Substitutions in a nanobody against a GPW-like phage baseplate protein

The target was a putative phage-related baseplate assembly protein (GPW-like) from Campylobacterales; the sequence may be one domain of it. The binder was a nanobody, numbered sequentially along the chain shown rather than by an antibody scheme.

Target sequence: MSYLITLEDSIKRILLTPLGTRVMLPTFGSKLHTLIDKRADQTWKLLFISYVYEALKKWEPRAKIRKAIPNIDAVSGEVTISLELESADANQIQKLEIVYASA

Starting nanobody: QVQLVESGGGLVQAGGSLRLSCAASGFDLGVWRMEWYRQAPGKEREGVAVILMFGHGTRYADSVKGRFTISRDNAKNTVYLQMNSLKPEDTAVYYCNVEGFDDDGYALDYWGQGTQVTVSA

Co-folded model of the target and the binder:
């Protein structure tokens, strides 16, 4: 077991780092930043999910997504990502709520 | 009921070609991630070729680059693996895999039963 970084911290770092911003590893991160300030229709939601999935598939192999839901608070404009991850036991679900962008 | 059915495997001599098919039913392949995996006896399953979600590109294992091509025909709801210049080390059971999400945001992960490819010297 690694004690250097938790699964949650790893996922946050991957999703919150825009691609191209890490000098030593420009492919690290996600494309989620390209979706900020866009209209949140069904296409936006599917793209959001796909960017989350492909980023985690590439950079966090311990993360097996069971459910992923992006949400935008209509009043505050806050963007959150609700994730359910499969546990090591496969019968337990770890739930994460990640604030991606806040107004 | 979702089914993925692979076909097109068989025995071929080194240097030959095969085209594998993975036909989906009960699920629209559309925009989702499609991957071919293979597993040789006594070895771990490895990814061979993938179409990323929403057609954002394709990727190949280094061992098959330039020889294998993954493609999709949405009208037939089928994904293909064109395998050229086959080598004995390509001998394996080949599986197709679909990953996507349903309307409620749940991840979907479907596998076929596999098709045997045997490449003789």
């Amino acid at each position: 077991m690694s004690y250097l970084i938790t699964l949650e911290d790893s996922i946050k770092r991957i999703l919150l780092t825009p691609l191209g911003t890490r000098v030593m590893l420009p492919t690290f991160g996600s494309k989620l930043h390209t979706l900020i300030d866009k209209r949140a229709d069904q296409t936006w939601k599917l793209l959001f999910i796909s960017y989350v999935y492909e980023a985690l598939k590439k950079w966090e192999p311990r993360a097996k997504i069971r459910k992923a839901i992006p949400n935008i608070d209509a009043v505050s404009g806050e963007v959150t990502i609700s994730l359910e991850l499969e546990s090591a036991d496969a019968n337990q679900i770890q739930k994460l709520e990640i604030v991606y962008a806040s107004a | 009921q979702v089914q993925l059915v692979e076909s097109g495997g068989g025995l071929v001599q080194a240097g030959g070609s095969l085209r594998l098919s993975c036909a989906a039913s009960g699920f629209d392949l559309g925009v989702w991630r499609m991957e071919w995996y293979r597993q040789a006896p006594g070895k771990e399953r490895e990814g061979v070729a993938v179409i990323l979600m929403f057609g954002h590109g394709t990727r190949y294992a280094d061992s098959v680059k330039g020889r294998f091509t993954i493609s999709r025909d949405n009208a037939k709801n089928t994904v293909y693996l064109q395998m050229n210049s086959l080598k004995p080390e390509d001998t394996a059971v080949y599986y197709c895999n679909v990953e996507g999400f349903d309307d409620d945001g749940y991840a979907l992960d479907y596998w076929g039963q596999g098709t045997q490819v045997t490449v003789s010297a």

The site combined a helical face of the target, from Leu46 to Lys57, with a neighbouring edge formed by Ile65 in a loop and Arg66 to Ala68 in a strand. In the starting nanobody, CDR1 placed Arg33 in a salt bridge with target Glu54. CDR2 laid Met53 and Phe54 over the helix, and His56 against target Tyr51. CDR3 supplied Glu99, which paired with target Lys57 and hydrogen-bonded to Tyr53; Phe101, which packed on Ile49, Tyr53 and Ile65; and backbone hydrogen bonds from Gly105 and Ala107 to the strand.

The structures were modelled, and every effect on binding reported here is a computed estimate, not a laboratory measurement. Each design was compared with the working design, meaning the best one so far.

Design 1. The substitution was A107F, in CDR3. Ala107 packed on target Arg66 and shared a backbone-to-backbone hydrogen bond with it. Predicted binding was improved, and A107F was carried forward. Phe107 kept the backbone bond and packed on both Tyr53 and Arg66, while the binder's Trp32 gained contact with target Leu46. The larger aromatic side chain probably helped by covering more of the target surface than alanine could.

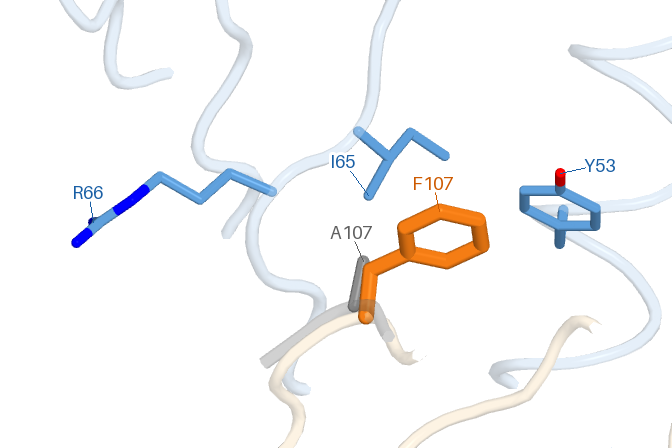
A107F beside target residues Tyr53, Ile65 and Arg66, with the old side chain in gray, the new one in orange and the target in blue. Throughout, dashed lines are the polar contacts of just the one model drawn; only those that persist from model to model count as bonds in the text.

Design 2. The substitution was F54N, in CDR2. Phe54 packed on target Leu46 and Leu47. Predicted binding was essentially unchanged, so the working design kept Phe54. Asn54 made only slight contact with Leu46, Leu47 and Ser50, and Trp32 lost its packing on Leu46. Since so much hydrophobic contact disappeared at no clear cost, the phenylalanine ring was probably contributing little in the model.

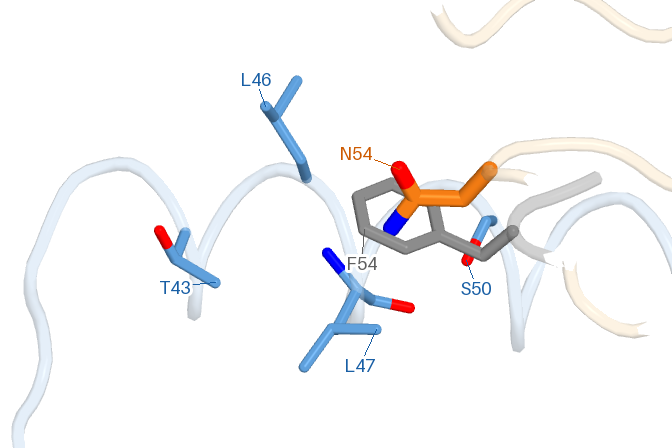
F54N beside target residues Thr43, Leu46, Leu47 and Ser50.

Design 3. The substitution was G105Y, in CDR3. Gly105 had no side chain to offer, but its backbone hydrogen-bonded to the backbone of target Ala68. The modelled interface neither improved nor deteriorated to a meaningful degree, and Gly105 was retained. Tyr105 preserved the backbone bond, added a hydrogen bond to Gln42, and packed on Lys45, Leu46 and Ile69. Elsewhere, Arg59 came to pack on target Lys58 and Trp32 lost Leu46. The contacts alone do not show why these additions brought no net gain.

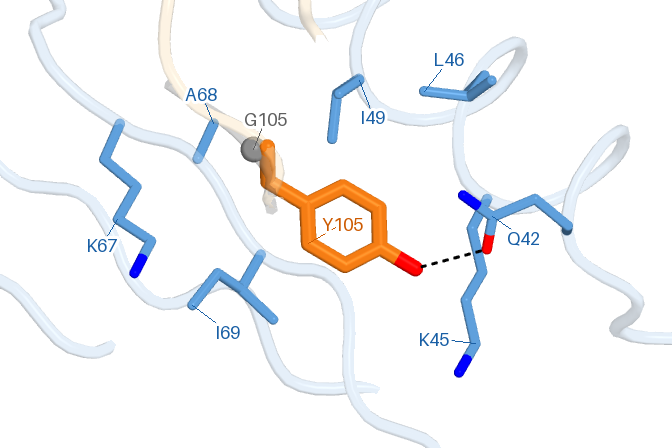
G105Y beside target residues Gln42, Lys45, Leu46, Ile49, Lys67, Ala68 and Ile69.

Design 4. Two CDR3 substitutions were combined, F101L/F107V. Phe101 packed on target Ile49, Tyr53 and Ile65; Phe107 packed on Tyr53 and Arg66 and held the backbone bond to Arg66. The pair was predicted to weaken binding by a large margin, and neither change was kept. The model did not place the altered nanobody reliably, so no new contacts can be described. Both replacements are smaller and lack an aromatic ring, which may have left the surface around Tyr53 poorly covered, but the two effects cannot be separated.

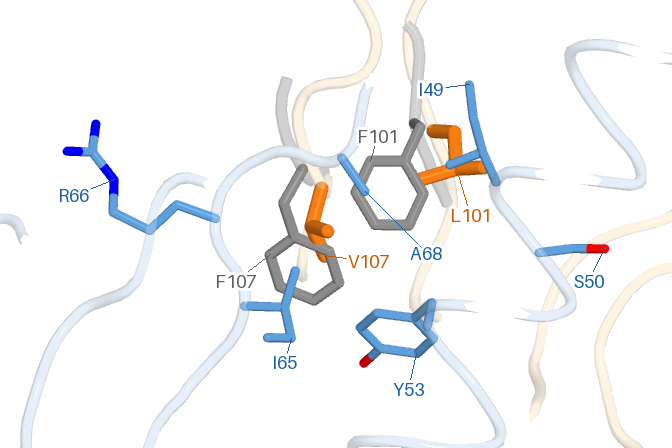
F101L and F107V beside target residues Ile49, Ser50, Tyr53, Ile65, Arg66 and Ala68.

Design 5. The substitution was F107E, at the position where Phe107 packed on target Tyr53 and Arg66. It was expected to hurt binding severely, and the working design stayed as it was. No dependable placement emerged for Glu107. The result is not simple to explain: a negative charge might have been expected to suit Arg66, and the starting alanine had been accommodated here without an aromatic ring. The cost of burying a charge is one possible reason.

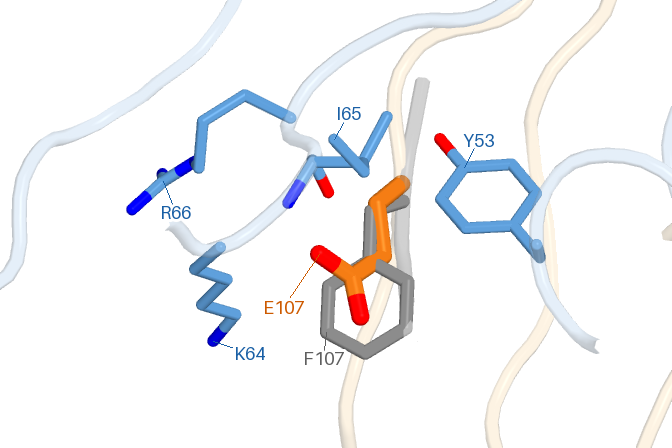
F107E beside target residues Tyr53, Lys64, Ile65 and Arg66.

Design 6. Three substitutions were made together, M53R/E99D/Y106D. Met53 packed on target Ser50, Tyr53 and Glu54, with a backbone hydrogen bond to Glu54. Glu99 paired with Lys57 and hydrogen-bonded to Tyr53, and Tyr106 packed on and hydrogen-bonded to Lys67. The modelled interface deteriorated greatly, and all three changes were dropped. The new side chains had no trustworthy position. With three contact residues altered at once, the loss cannot be assigned to any one of them.

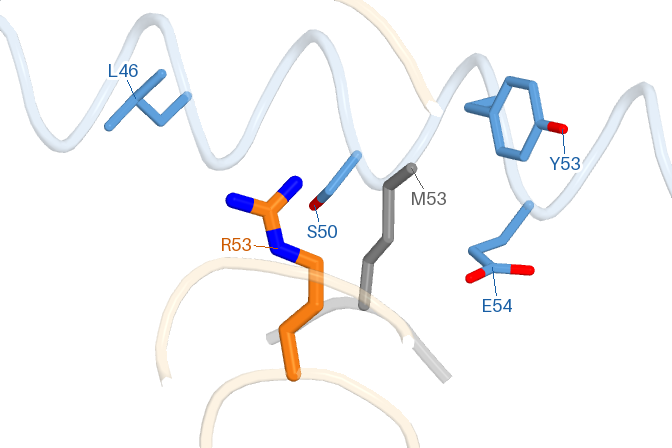
M53R, laid onto the earlier design's pose, beside target residues Leu46, Ser50, Tyr53 and Glu54.

Design 7. The combination was F54Y/E99N/Y106G. Phe54 packed on target Leu46 and Leu47, Glu99 held Lys57 and Tyr53, and Tyr106 engaged Lys67. Predicted binding was much reduced, leaving the working design in place. The contacts of the new residues could not be resolved with any confidence. Asparagine is neutral and could not have kept the salt bridge to Lys57, a plausible part of the loss, though the other two changes may also have contributed.

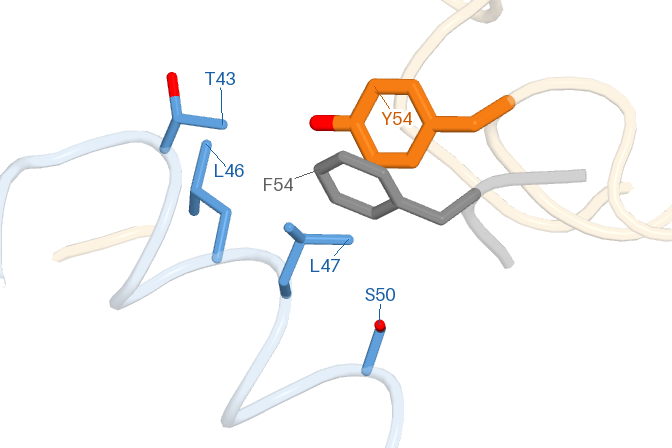
F54Y, laid onto the earlier design's pose, beside target residues Thr43, Leu46, Leu47 and Ser50.

Design 8. The pair was F54W/G105E. Phe54 packed on target Leu46 and Leu47, and Gly105 held its backbone bond to Ala68. Together the substitutions were predicted to weaken binding strongly, and neither was carried forward. The model gave no firm arrangement for Trp54 or Glu105. Tyrosine had been tolerated at position 105, so bulk there is not an obvious culprit; the added charge or the larger ring at position 54 could each be responsible.

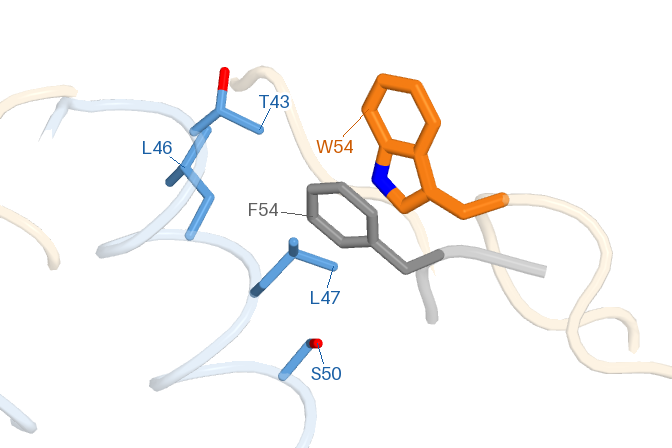
F54W, laid onto the earlier design's pose, beside target residues Thr43, Leu46, Leu47 and Ser50.

Design 9. The combination was F54M/Y106R/F107M. In the working design, Phe54 covered target Leu46 and Leu47, Tyr106 packed on and hydrogen-bonded to Lys67, and Phe107 packed on Tyr53 and Arg66. A large loss of predicted binding followed, and the working design was unchanged. Where the three new side chains would sit remained uncertain. Arg106 would have brought a positive charge towards Lys67, so repulsion may have played a part, but no single substitution was isolated.

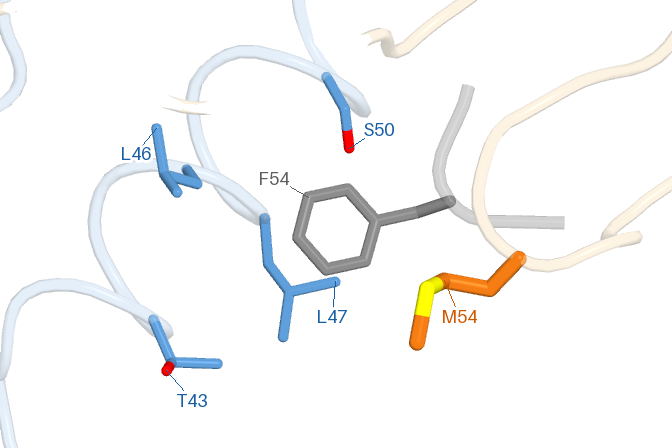
F54M, laid onto the earlier design's pose, beside target residues Thr43, Leu46, Leu47 and Ser50.

Design 10. The combination was D28N/F54P/Y106Q. Asp28 had no steady contact with the target, Phe54 packed on Leu46 and Leu47, and Tyr106 packed on and hydrogen-bonded to Lys67. The modelled interface improved, and all three substitutions entered the working design. Pro54 formed a backbone hydrogen bond to Ser50, Gln106 still packed on Lys67, and Asn28 remained without steady contact. Nearby, Val31 packed on Leu46, Arg33 on Glu54, and the backbone of Gly55 hydrogen-bonded to Lys31, while Trp32 lost Leu46. The new CDR1 and CDR2 contacts may account for the gain, but it belongs to the set and not to any one change.

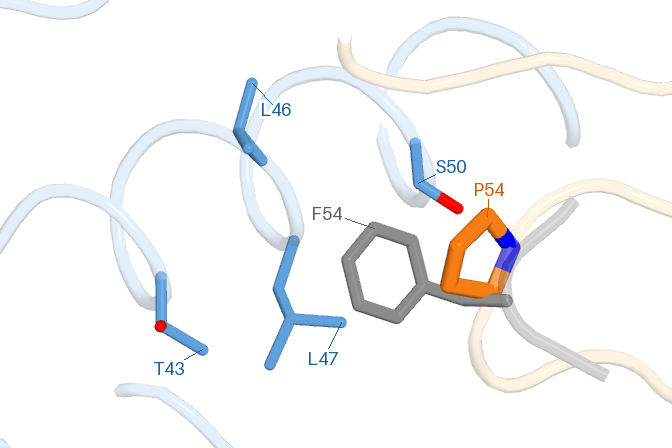
F54P beside target residues Thr43, Leu46, Leu47 and Ser50.

Design 11. The substitution was D104I, in CDR3. Asp104 made only slight contact with target Lys67 and Ile69. Even so, predicted binding was reduced drastically, and Asp104 was retained. No reliable placement was obtained for Ile104. Losing a negative charge near Lys67 may have mattered, but the slight original contact does not explain so large an effect.

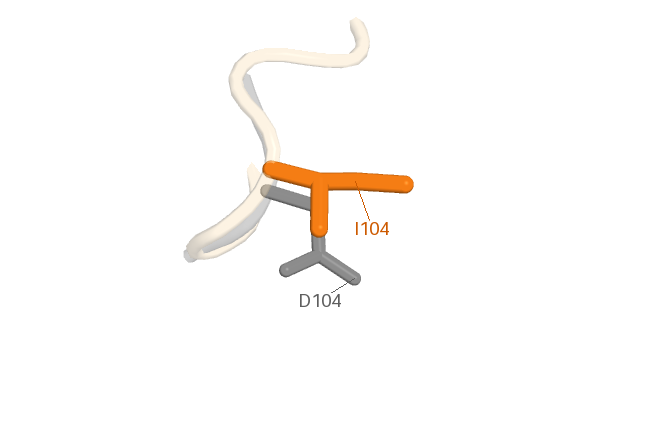
D104I, with no target residue close enough to be drawn.

Design 12. The substitution was E99D, tested alone. Glu99 formed a salt bridge with target Lys57 and a hydrogen bond to Tyr53. The change was expected to hurt binding badly, so Glu99 stayed. The model could not settle on a pose for the altered nanobody. Aspartate carries the same charge on a shorter side chain, so it probably could not reach both partners equally well. This single change could also account for much of the loss when E99D was combined with M53R and Y106D.

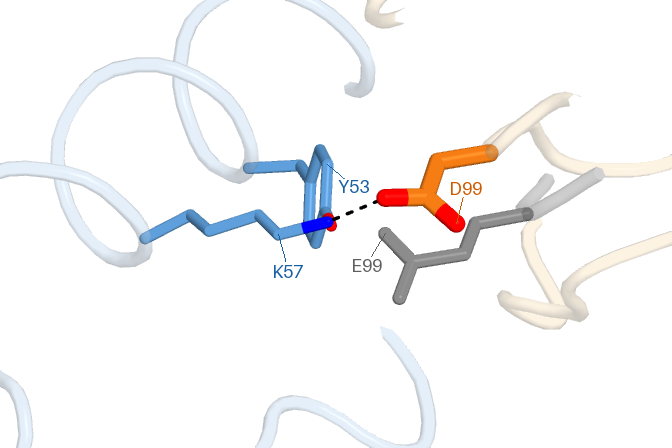
E99D beside target residues Tyr53 and Lys57.

Design 13. The pair was G30D/D103S, in CDR1 and CDR3. Gly30 lay close to target Leu46 and Asp103 close to Gln42, each with only slight contact. The pair was predicted to strengthen binding, and both substitutions were carried forward. Asp30 touched Gln42 and Leu46 lightly, and Ser103 had no steady contact. The clearer changes were in their neighbours: Val31 gained packing on Ser50, and His56 packed on and hydrogen-bonded to Ser50 while giving up Lys31. The benefit may therefore have been indirect, and the two substitutions cannot be ranked against each other.

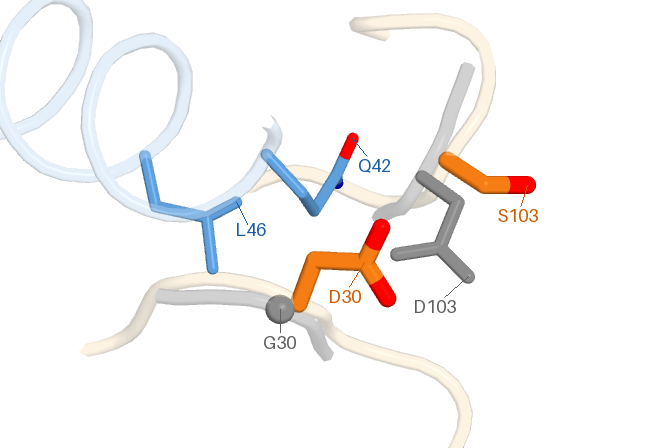
G30D and D103S beside target residues Gln42 and Leu46.

Design 14. The combination was P54L/F101H/G105S. Pro54 held a backbone hydrogen bond to target Ser50, Phe101 packed on Ile49, Tyr53, Ile65 and Ala68, and Gly105 held its backbone bond to Ala68. Predicted binding fell steeply, and the working design was kept intact. No new contacts could be assigned. Histidine is more polar than phenylalanine and probably suited the largely hydrophobic surroundings of position 101 less well, although the other changes may have added to the loss.

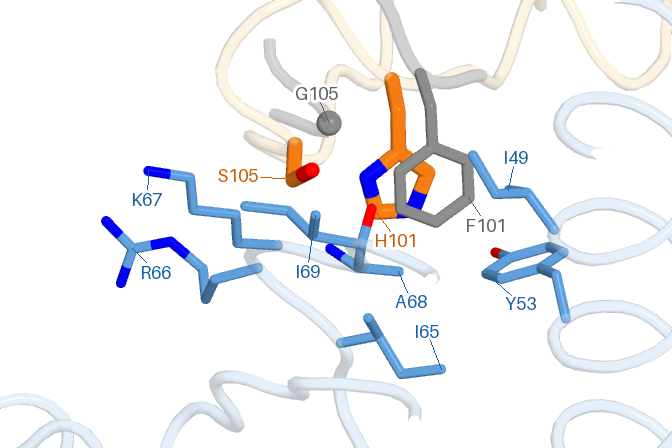
F101H and G105S, laid onto the earlier design's pose, beside target residues Ile49, Tyr53, Ile65, Arg66, Lys67, Ala68 and Ile69.

Design 15. The substitution was V31E, in CDR1. Val31 packed on target Leu46 and Ser50. The modelled interface deteriorated severely, and Val31 was retained. Glu31 could not be positioned with confidence. A charged side chain in place of a small hydrophobic one was probably a poor match for Leu46.

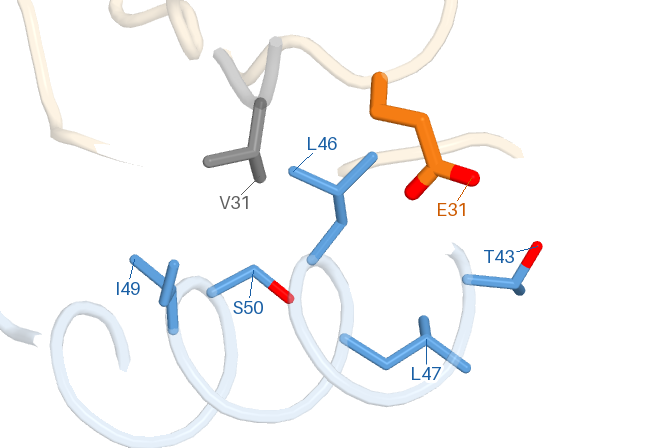
V31E beside target residues Thr43, Leu46, Leu47, Ile49 and Ser50.

Design 16. The combination was M53L/F101Q/D104G. Met53 packed on target Ser50, Tyr53 and Glu54 and made a backbone hydrogen bond to Glu54; Phe101 packed on Ile49, Tyr53, Ile65 and Ala68; Asp104 lay lightly against Lys67 and Ile69. The three together were predicted to weaken binding greatly, and none was adopted. Their new surroundings stayed undefined in the model. Replacing Phe101 with polar glutamine probably sacrificed hydrophobic packing, but the shares of the other two are unknown.

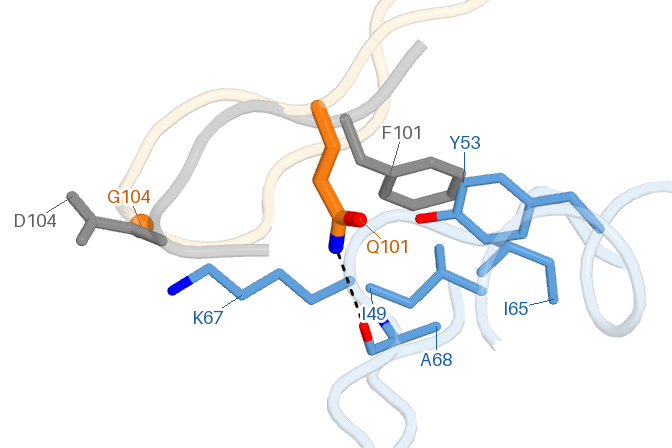
F101Q and D104G beside target residues Ile49, Tyr53, Ile65, Lys67 and Ala68.

Design 17. The substitution was E99K, which reversed the charge of the residue bound to target Lys57 and Tyr53. Predicted binding was reduced by a wide margin, and Glu99 was kept. The nanobody settled in a different pose, with Lys99 only grazing Ile69 and Asn71. Repulsion between Lys99 and Lys57 would be a natural reason for the original arrangement to be lost.

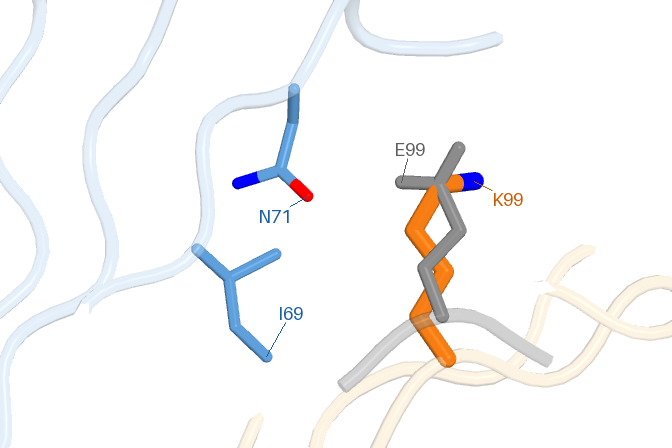
E99K, with the old binder laid onto the new pose, beside target residues Ile69 and Asn71.

The best design overall was the working design established by G30D/D103S. It carried D28N, G30D, F54P, D103S, Y106Q and A107F, and its predicted binding was far better than that of the starting nanobody.

Final nanobody: QVQLVESGGGLVQAGGSLRLSCAASGFNLDVWRMEWYRQAPGKEREGVAVILMPGHGTRYADSVKGRFTISRDNAKNTVYLQMNSLKPEDTAVYYCNVEGFDSDGQFLDYWGQGTQVTVSA

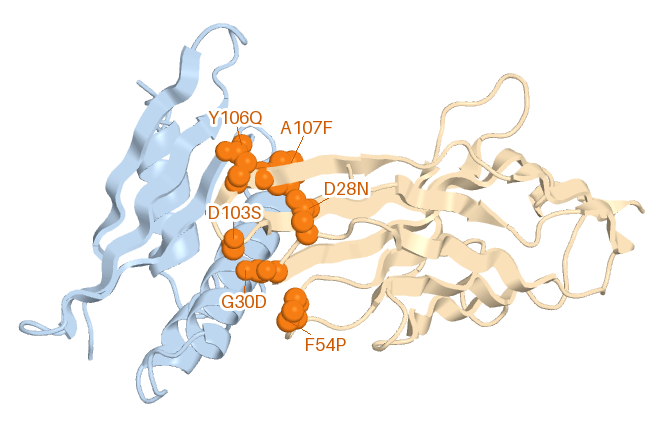
The whole final complex, with the target in pale blue, the binder in pale orange, and the side chains that differ from the start as orange spheres.

What this target wants from a binder, as far as the predictions show, is an acid of the right length at position 99, set among well-packed hydrophobic and aromatic residues. Glu99 was the most clearly defined requirement: aspartate and lysine each failed alone, which favors glutamate's combination of charge and reach towards target Lys57 and Tyr53.

At position 107, the predictions favor phenylalanine over alanine, and they disfavor glutamate. Valine and methionine appeared only in combinations that fared badly. Phe101 filled the hydrophobic area around Ile49, Tyr53, Ile65 and Ala68; leucine, histidine and glutamine all accompanied large losses, so keeping phenylalanine is favored, though none was tested alone. The same caution applies to Met53, where arginine and leucine were tried only in company.

In CDR1, a small hydrophobic residue at position 31 is favored against Leu46, and glutamate there is best avoided. Arg33, which was never varied, paired with Glu54 throughout the carried-forward designs. Position 54 did not need an aromatic ring: asparagine was neutral, and proline belonged to an improved set. Position 105 tolerated tyrosine, while glutamate and serine there were seen only in failed combinations. Glutamine at position 106 was compatible with improvement, whereas aspartate, glycine and arginine were never separated from other harmful changes. Asp104 is best left alone, because isoleucine was predicted to be very damaging despite the residue's slight contacts.

Overall, the predictions favor preserving the Glu99 pairing and the Phe101 and Phe107 packing, and making changes at the edges, where contacts are lighter, with the reminder from Asp104 that a light contact does not guarantee tolerance.